User: An aspartate on one of the target's helices carries a negative charge right next to a leucine. How does a nanobody meet that surface? The target is a DUF3168 domain-containing protein from Streptomyces.

Target sequence: MPPVFPDVEAMVIDFLRDRLPNGVEFGTFVPHEYDGANPFVVVHRIGGFMNWPALDNATVEIEVWSDSREHGHDVAQLVVSELMGTRLTGQPFARVVVIAGLVYMVEDVTELSQWVSTYQISVRPERG

Starting nanobody: EVQLVESGGGLVQAGGSLRLSCVASGIGANVDFMAWYRQPPGNERDWVATILYSLTMYADSVKGRFTVSRDNAKNTLYLQMNSLEPEDTATYYCWDVQKDIWGQGTLVTVSS

Co-folded model of the target and the binder:
Amino acid sequence: MPPVFPDVEAMVIDFLRDRLPNGVEFGTFVPHEYDGANPFVVVHRIGGFMNWPALDNATVEIEVWSDSREHGHDVAQLVVSELMGTRLTGQPFARVVVIAGLVYMVEDVTELSQWVSTYQISVRPERG
Amino acid sequence: EVQLVESGGGLVQAGGSLRLSCVASGIGANVDFMAWYRQPPGNERDWVATILYSLTMYADSVKGRFTVSRDNAKNTLYLQMNSLEPEDTATYYCWDVQKDIWGQGTLVTVSS
């Protein structure tokens, strides 16, 4: 049976949704009418490499959008903490490595705040 | 080991107010990243409010009536509930987001 790798973006979103409290929203892009009132966590796979057939080593960018630098930072710190495994159980990833820590940005058009971080996230293939 | 204990529940008439407390105790206890949930009788647990450091967020059904706050010196999370309605009747739980720990709950009954 050929190996099939999971959708890393979906895995990360599901992982974070299960661990973060309600009020924080998730997706692969912000909605067109997003106003920043509730923090929105965007997960993008931006690259990676495979160790075929054992691992898919995804490069994943995570953006925390909000209307407040401080509120966005609070959520972004929680995202980093959860991905780096401050809780010892329940992590579905083979490996998570921080490539770039939190960087603050302001989106040019909307002027909404963003906290951006980048990870290498390795996953095993799905089998049966 | 961290434990959360809720208190302050009771019977109150519609339009009244209550303040719930959630005390965190044990090594490593803090109330930095916390949430309030409630479970109405015979129903699923519903989100009420979240506090992450300075960020507060509320379910639409409680906005303007409920306020979450904390006292770090006492490791205590609060939920001030004003203008209570019969629909607010539930067992209220606090949740430590980082540690994934829940309190035992405190019952709030709002009579008409």
């Amino acid at each position: 049976m050929p190996p099939v790798f999971p959708d890393v973006e979906a895995m990360v979103i599901d992982f974070l949704r299960d661990r973060l409290p309600n009020g924080v929203e998730f997706g692969t892009f912000v909605p067109h009418e997003y106003d920043g009132a509730n923090p929105f966590v965007v997960v993008h796979r931006i690259g990676g490499f495979m160790n075929w057939p054992a691992l898919d080593n995804a490069t994943v960018e995570i953006e925390v959008w909000s209307d407040s630098r401080e509120h966005g930072h609070d959520v972004a710190q929680l995202v980093v903490s959860e991905l780096m495994g401050t809780r010892l159980t329940g992590q579905p990833f083979a490996r998570v490595v921080v490539i770039a820590g939190l960087v603050y940005m302001v989106e040019d058009v909307t002027e909404l705040s963003q906290w951006v971080s980048t990870y290498q996230i390795s996953v095993r293939p799905e089998r049966g | 080991e961290v434990q959360l204990v809720e208190s302050g529940g009771g019977l109150v008439q519609a339009g009244g107010s209550l303040r719930l407390s959630c005390v965190a105790s044990g090594i490593g206890a803090n109330v930095d990243f916390m949430a309030w949930y409630r479970q109405p009788p015979g129903n699923e647990r519903d989100w009420v409010a979240t506090i992450l450091y300075s960020l507060t967020m509320y379910a639409d059904s409680v906005k303007g009536r409920f306020t979450v706050s904390r006292d770090n010196a006492k490791n205590t999370l609060y939920l001030q509930m004003n203008s209570l309605e019969p629909e607010d009747t539930a067992t209220y739980y606090c949740w430590d987001v980082q540690k994934d720990i829940w309190g035992q709950g405190t019952l709030v009954t709002v009579s008409s």

Advisor: That pair is the target's D74 and L78. Numbering the nanobody sequentially, its Y53 and S54 in CDR2 meet D74, while F33, L52 and Q98 touch L78. Its framework and parts of CDR2 and CDR3 cover the target's P21, N22 and G23 loop, and its D100 forms a salt bridge with the target's R87. All structures here are predicted, and every binding outcome is computed from them rather than measured.

User: Does L55F make this nanobody a better binder?

Advisor: No, it is predicted to be much worse. The binder's L55 rests against the target's P39 and H71, and with phenylalanine there is no reliable placement. The rigid ring is probably too bulky for that space.

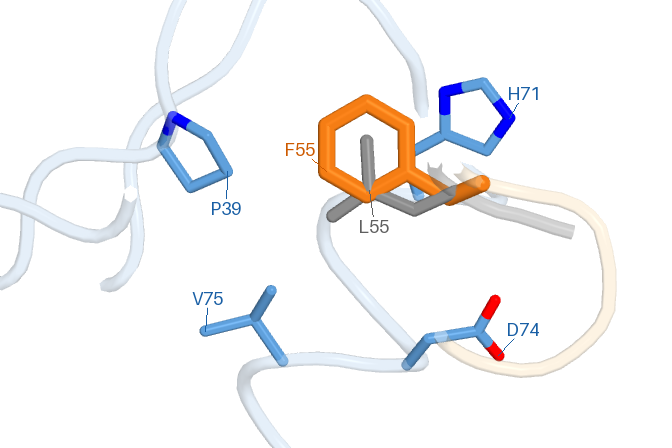
Edit L55F near the target's P39, H71 and D74, with the old side chain gray, the new one orange and target residues blue. These views use one predicted model apiece and draw its polar contacts as dashes; the text goes by what most predictions agree on, which may be fewer bonds.

User: Is Y53I with S54Y an improvement or a regression?

Advisor: A large predicted improvement, so this becomes the current lead. Serine 54 hydrogen bonds to the target's D74 through both side chain and backbone. Tyrosine keeps the backbone bond and lies against E70 and D74. Position 53 trades packing against D74 for a backbone bond to it. The binder's L55 also gains such a bond, and F33 and L52 reach D74, though L52 leaves P21. CDR2 seems to settle around the aspartate, but neither edit can take sole credit.

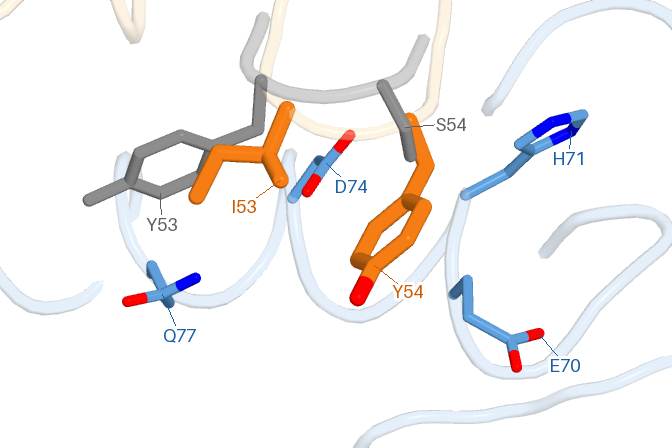
Edits Y53I and S54Y beside the target's E70, H71, D74 and Q77.

User: Does Y54R make it a weaker binder?

Advisor: Yes, weaker in the prediction. Arginine looks a natural partner for the target's acidic E70 and D74, yet it makes the same contacts as tyrosine, with no salt bridge. The contacts don't explain the drop, though a flat ring may cover this surface better than a flexible chain.

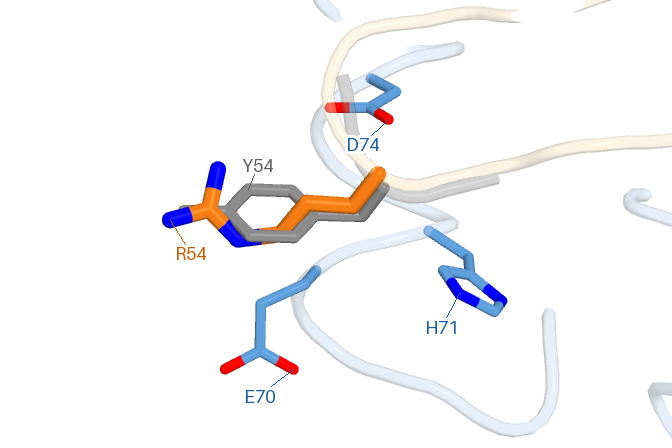
Edit Y54R beside the target's E70, H71 and D74.

User: Does L55I improve the fit at the interface?

Advisor: Yes, predicted binding improves, and the current lead takes on I55. Isoleucine keeps leucine's contacts with the target's P39 and H71 and its backbone bond to D74, and now also presses against D74. Branching nearer the backbone seems to fill the space better without adding bulk.

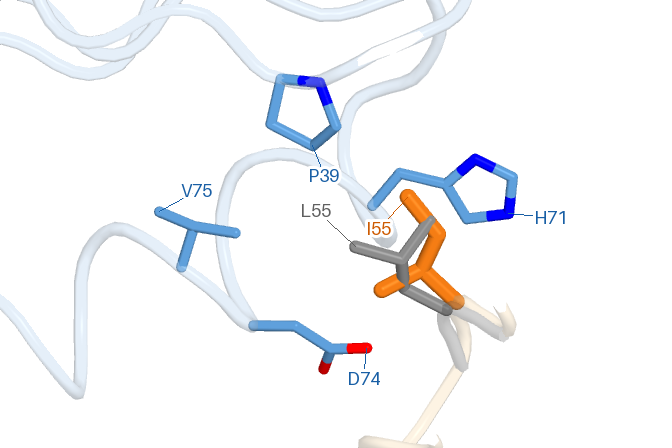
Edit L55I among the target's P39, H71, D74 and V75.

User: Do T50H and Y54F together make a better binder?

Advisor: No, a far worse one by prediction, with no trustworthy complex. The binder's T50 touches the target's P21 and hydrogen bonds to the backbone of N22, an arrangement the larger histidine may disrupt. Phenylalanine removes the hydroxyl from the ring lying against E70 and D74. Either edit could be responsible.

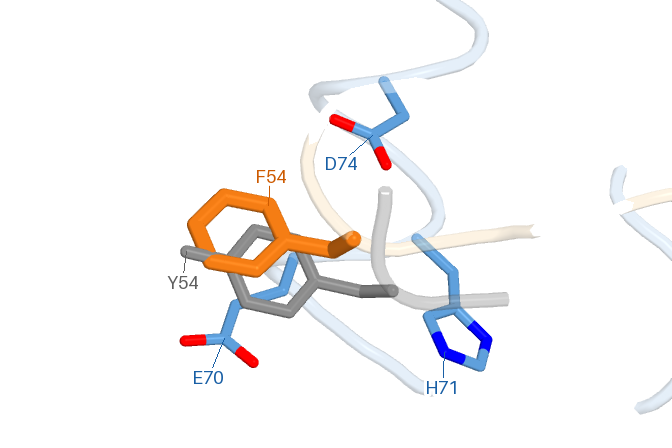
Edit Y54F near the target's E70, H71 and D74.

User: Is L52H with I53K a step forward or back from the current lead?

Advisor: A long step back in predicted binding, and the pose becomes uncertain. The binder's L52 lies against the target's D74 and L78, where a polar histidine plausibly fits poorly. I53 bonds to D74 through its backbone, so lysine's charge has no assured benefit. Their effects can't be separated.

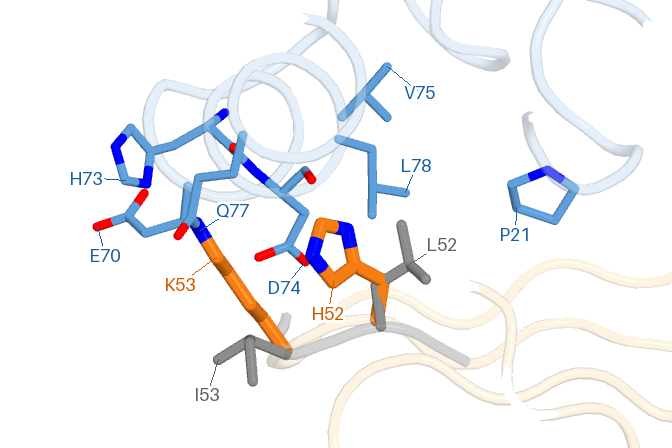
Edits L52H and I53K, laid onto the earlier design's pose, near the target's D74, V75, Q77 and L78.

User: Would M57Y weaken binding?

Advisor: Yes, it is expected to weaken it greatly. In the current lead, M57 nestles against the target's G23 and P39, while the variant has no dependable pose. Methionine can bend to follow that loop surface, whereas a broad ring may crowd it.

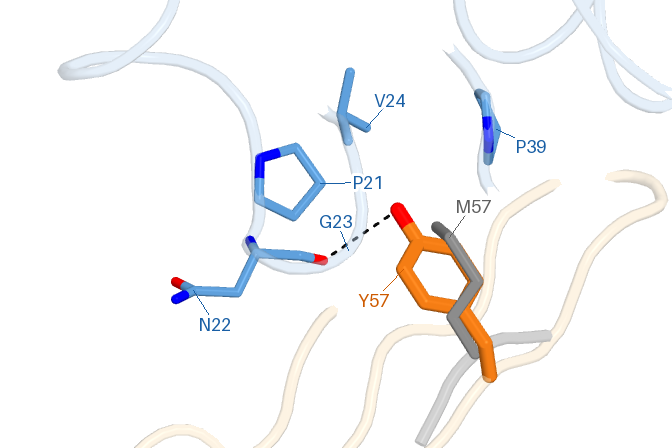
Edit M57Y near the target's N22, G23, V24 and P39.

User: Do M57I and Q98R improve complementarity?

Advisor: Yes, modelled binding improves, and both join the current lead. The binder's I57 still touches the target's G23 and P39, and R98 in CDR3 touches L78 as glutamine does. Isoleucine offers a less flexible nonpolar surface, and arginine has a long stem to lay against leucine. The unchanged contacts don't explain the gain or show which edit supplies it.

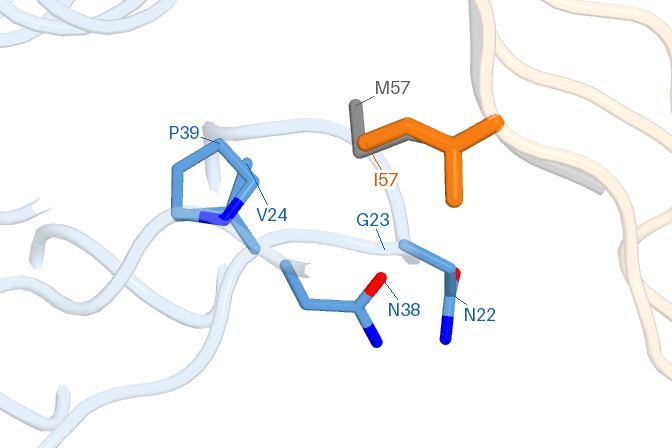
Edit M57I near the target's G23, N38 and P39.

User: Does Y54P with I57D give a better binder?

Advisor: No, a much poorer one is predicted, without a credible docking position. Proline removes the binder's ring from the target's E70 and D74, and it lacks the backbone NH that could donate a hydrogen bond to D74. Aspartate puts a charge where isoleucine meets the nonpolar G23 and P39. Both are plausible causes.

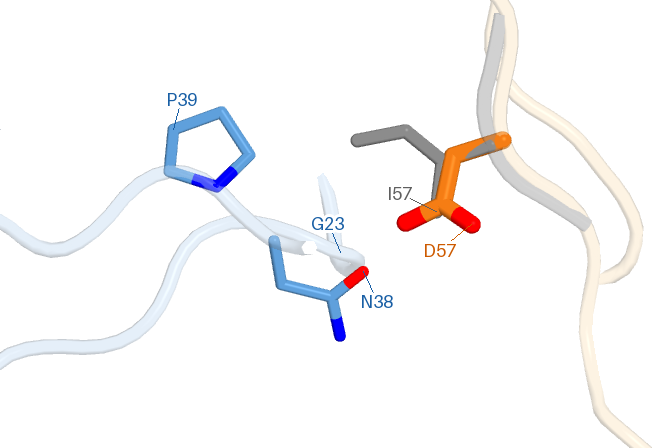
Edit I57D, laid onto the earlier design's pose, beside the target's G23, N38 and P39.

User: Is L52E with R98G an improvement or a regression?

Advisor: A severe predicted regression, leaving the binding mode unresolved. Both original binder residues touch the target's L78. Glycine leaves no side chain to do so, and glutamate brings a negative charge close to D74. Lost packing and repulsion could each contribute.

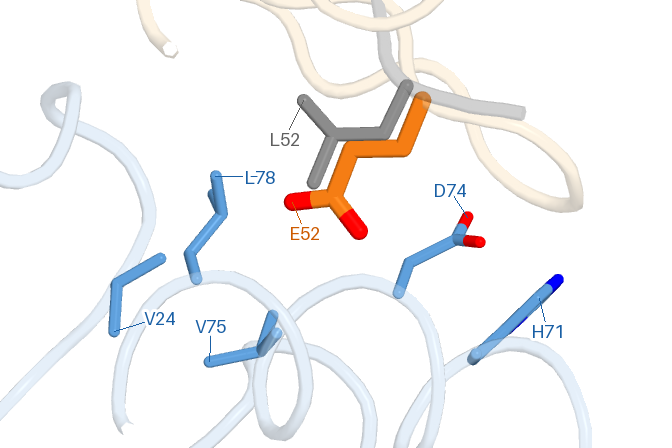
Edit L52E, laid onto the earlier design's pose, near the target's D74, V75 and L78.

User: Is the nanobody weaker with Y54R and D100A?

Advisor: Yes, far weaker as computed, and it cannot be placed with confidence. Y54R alone is already unfavorable against an earlier lead, though it keeps a pose there. The binder's D100 sits against the target's R87 in the current lead, so shortening it to alanine may deepen the loss by removing a compatible charge.

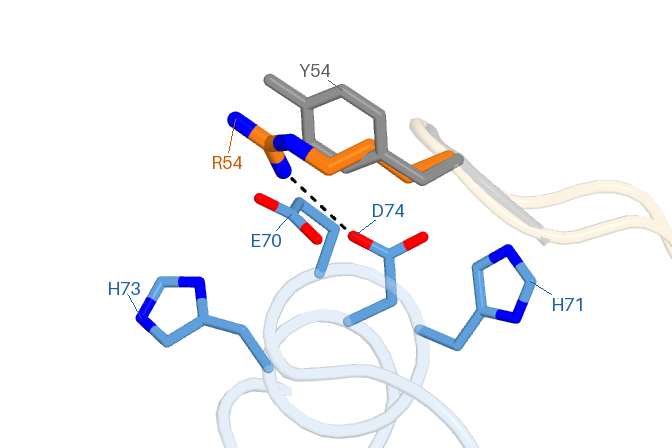
Edit Y54R near the target's E70, H71, H73 and D74.

User: Do I55V and I57A improve the fit?

Advisor: No, predicted binding worsens sharply. The binder's V55 keeps its contacts with the target's H71 and D74 but no longer reaches P39. A57 loses P39 too and only grazes G23, while the binder's Y37 stops packing against N22. Trimming both side chains uncovers the proline, which suggests they need enough length to reach it.

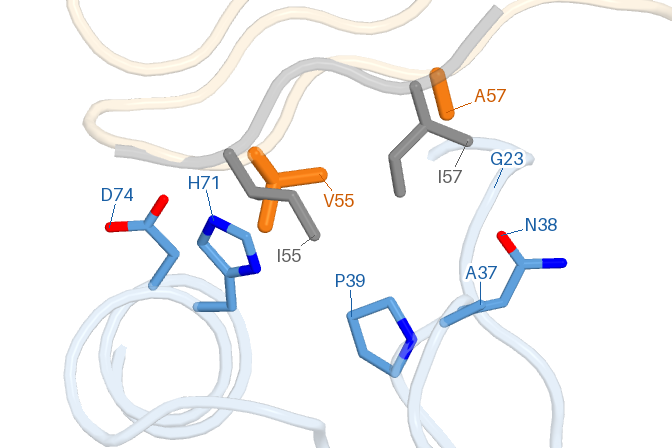
Edits I55V and I57A around the target's G23, P39, H71 and D74.

User: Does I53L with Y54D make a better binder?

Advisor: No, the prediction is much worse, with no convincing arrangement of the complex. Aspartate replaces the binder's tyrosine with a negative charge facing the target's E70 and D74, making repulsion a likely factor. Leucine could in principle keep the backbone bond at 53, but its effect isn't isolated.

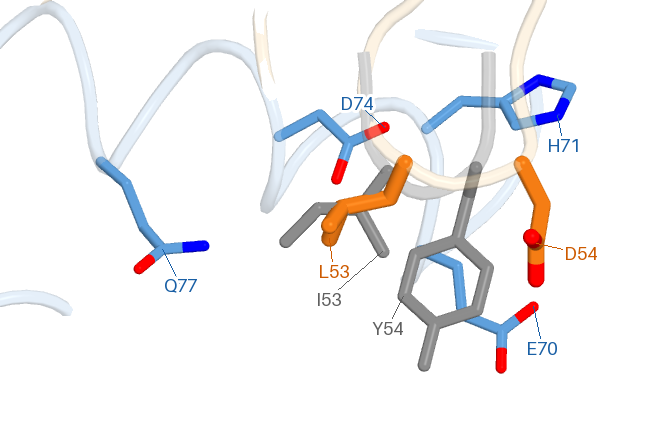
Edits I53L and Y54D, laid onto the earlier design's pose, near the target's E70, H71, D74 and Q77.

User: Is I53N with R98D a gain or a loss?

Advisor: A large predicted loss, and the placement is unreliable. Aspartate swaps the binder's long contact with the target's L78 for a short acid, on a helix that already carries several. Asparagine might alter how CDR2 presents its backbone to D74. Neither explanation is tested separately.

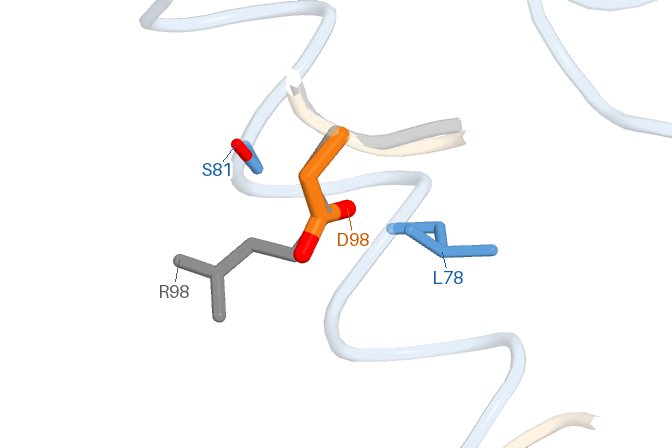
Edit R98D, laid onto the earlier design's pose, near the target's L78 and S81.

User: Does L52A weaken the binder?

Advisor: Yes, predicted binding falls steeply, and no firm pose emerges. Alanine adds neither charge nor bulk, so this single edit points to the binder's leucine itself. Its packing against the target's D74 and L78 appears to anchor CDR2.

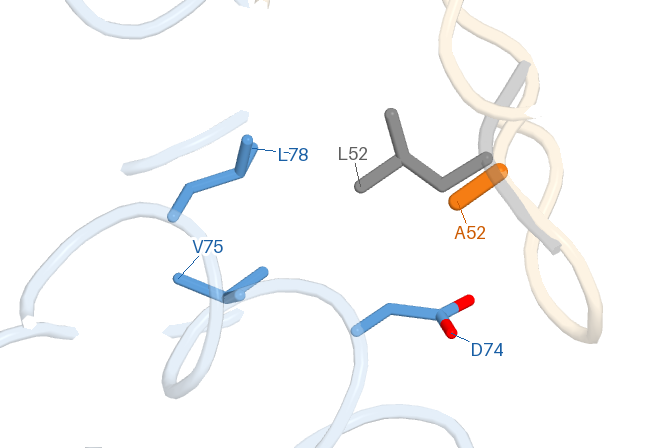
Edit L52A, laid onto the earlier design's pose, beside the target's D74, V75 and L78.

User: Do L52D and Y54S improve complementarity?

Advisor: No, computed binding is far worse, and the model cannot settle on a complex. Aspartate gives up the binder's leucine contact with the target's L78 and sets an acid near D74. Serine, the starting residue at 54, gives up the ring against E70 and D74. The result fits a need for leucine at 52, although both edits may count.

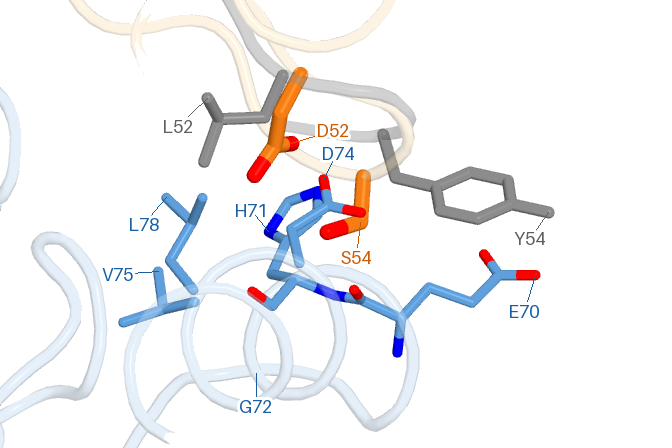
Edits L52D and Y54S, laid onto the earlier design's pose, near the target's E70, H71, D74 and L78.

User: Which design comes out best overall?

Advisor: The lead from round eight, carrying Y53I, S54Y, L55I, M57I and Q98R. It is predicted to bind far better than the start, with a confidently modelled interface.

Final nanobody: EVQLVESGGGLVQAGGSLRLSCVASGIGANVDFMAWYRQPPGNERDWVATILIYITIYADSVKGRFTVSRDNAKNTLYLQMNSLEPEDTATYYCWDVRKDIWGQGTLVTVSS

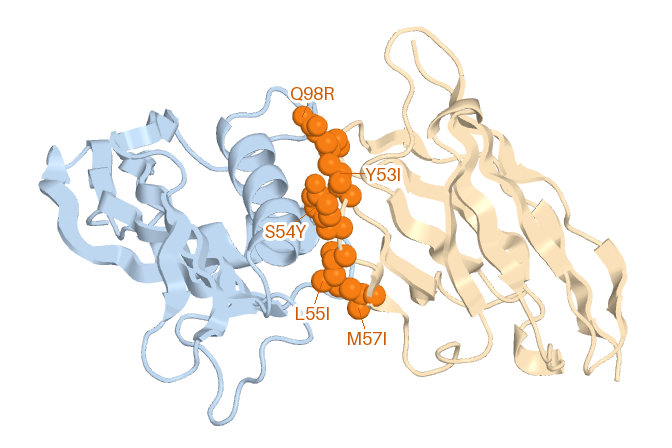
The whole final complex, with the target pale blue, the binder pale orange and side chains that differ from the start as orange spheres.

User: What does this target want from a binder?

Advisor: The predictions favor a CDR2 that hydrogen bonds to the target's D74 through the backbone at binder positions 53 to 55 and surrounds it with uncharged side chains. They favor leucine at 52 against D74 and L78, and tyrosine at 54 over E70 and D74, paired with isoleucine at 53. Medium-sized aliphatic residues suit 55 and 57, with isoleucines reaching the target's P39 in the best design.

Around that core, the favored design keeps binder F33 and a long side chain at 98 against the target's L78, and D100 beside R87. Its Y37, W47, T50, W95 and V97 cover the target's P21 to G23 loop, though none is tested alone.

The predictions disfavor aromatic rings at 55 or 57, shortening both of those together, and shrinking 52. Arginine at 54 fares worse than tyrosine despite the nearby acids. New acidic residues at 52, 54, 57 or 98 also look best avoided, although that evidence comes only from paired edits.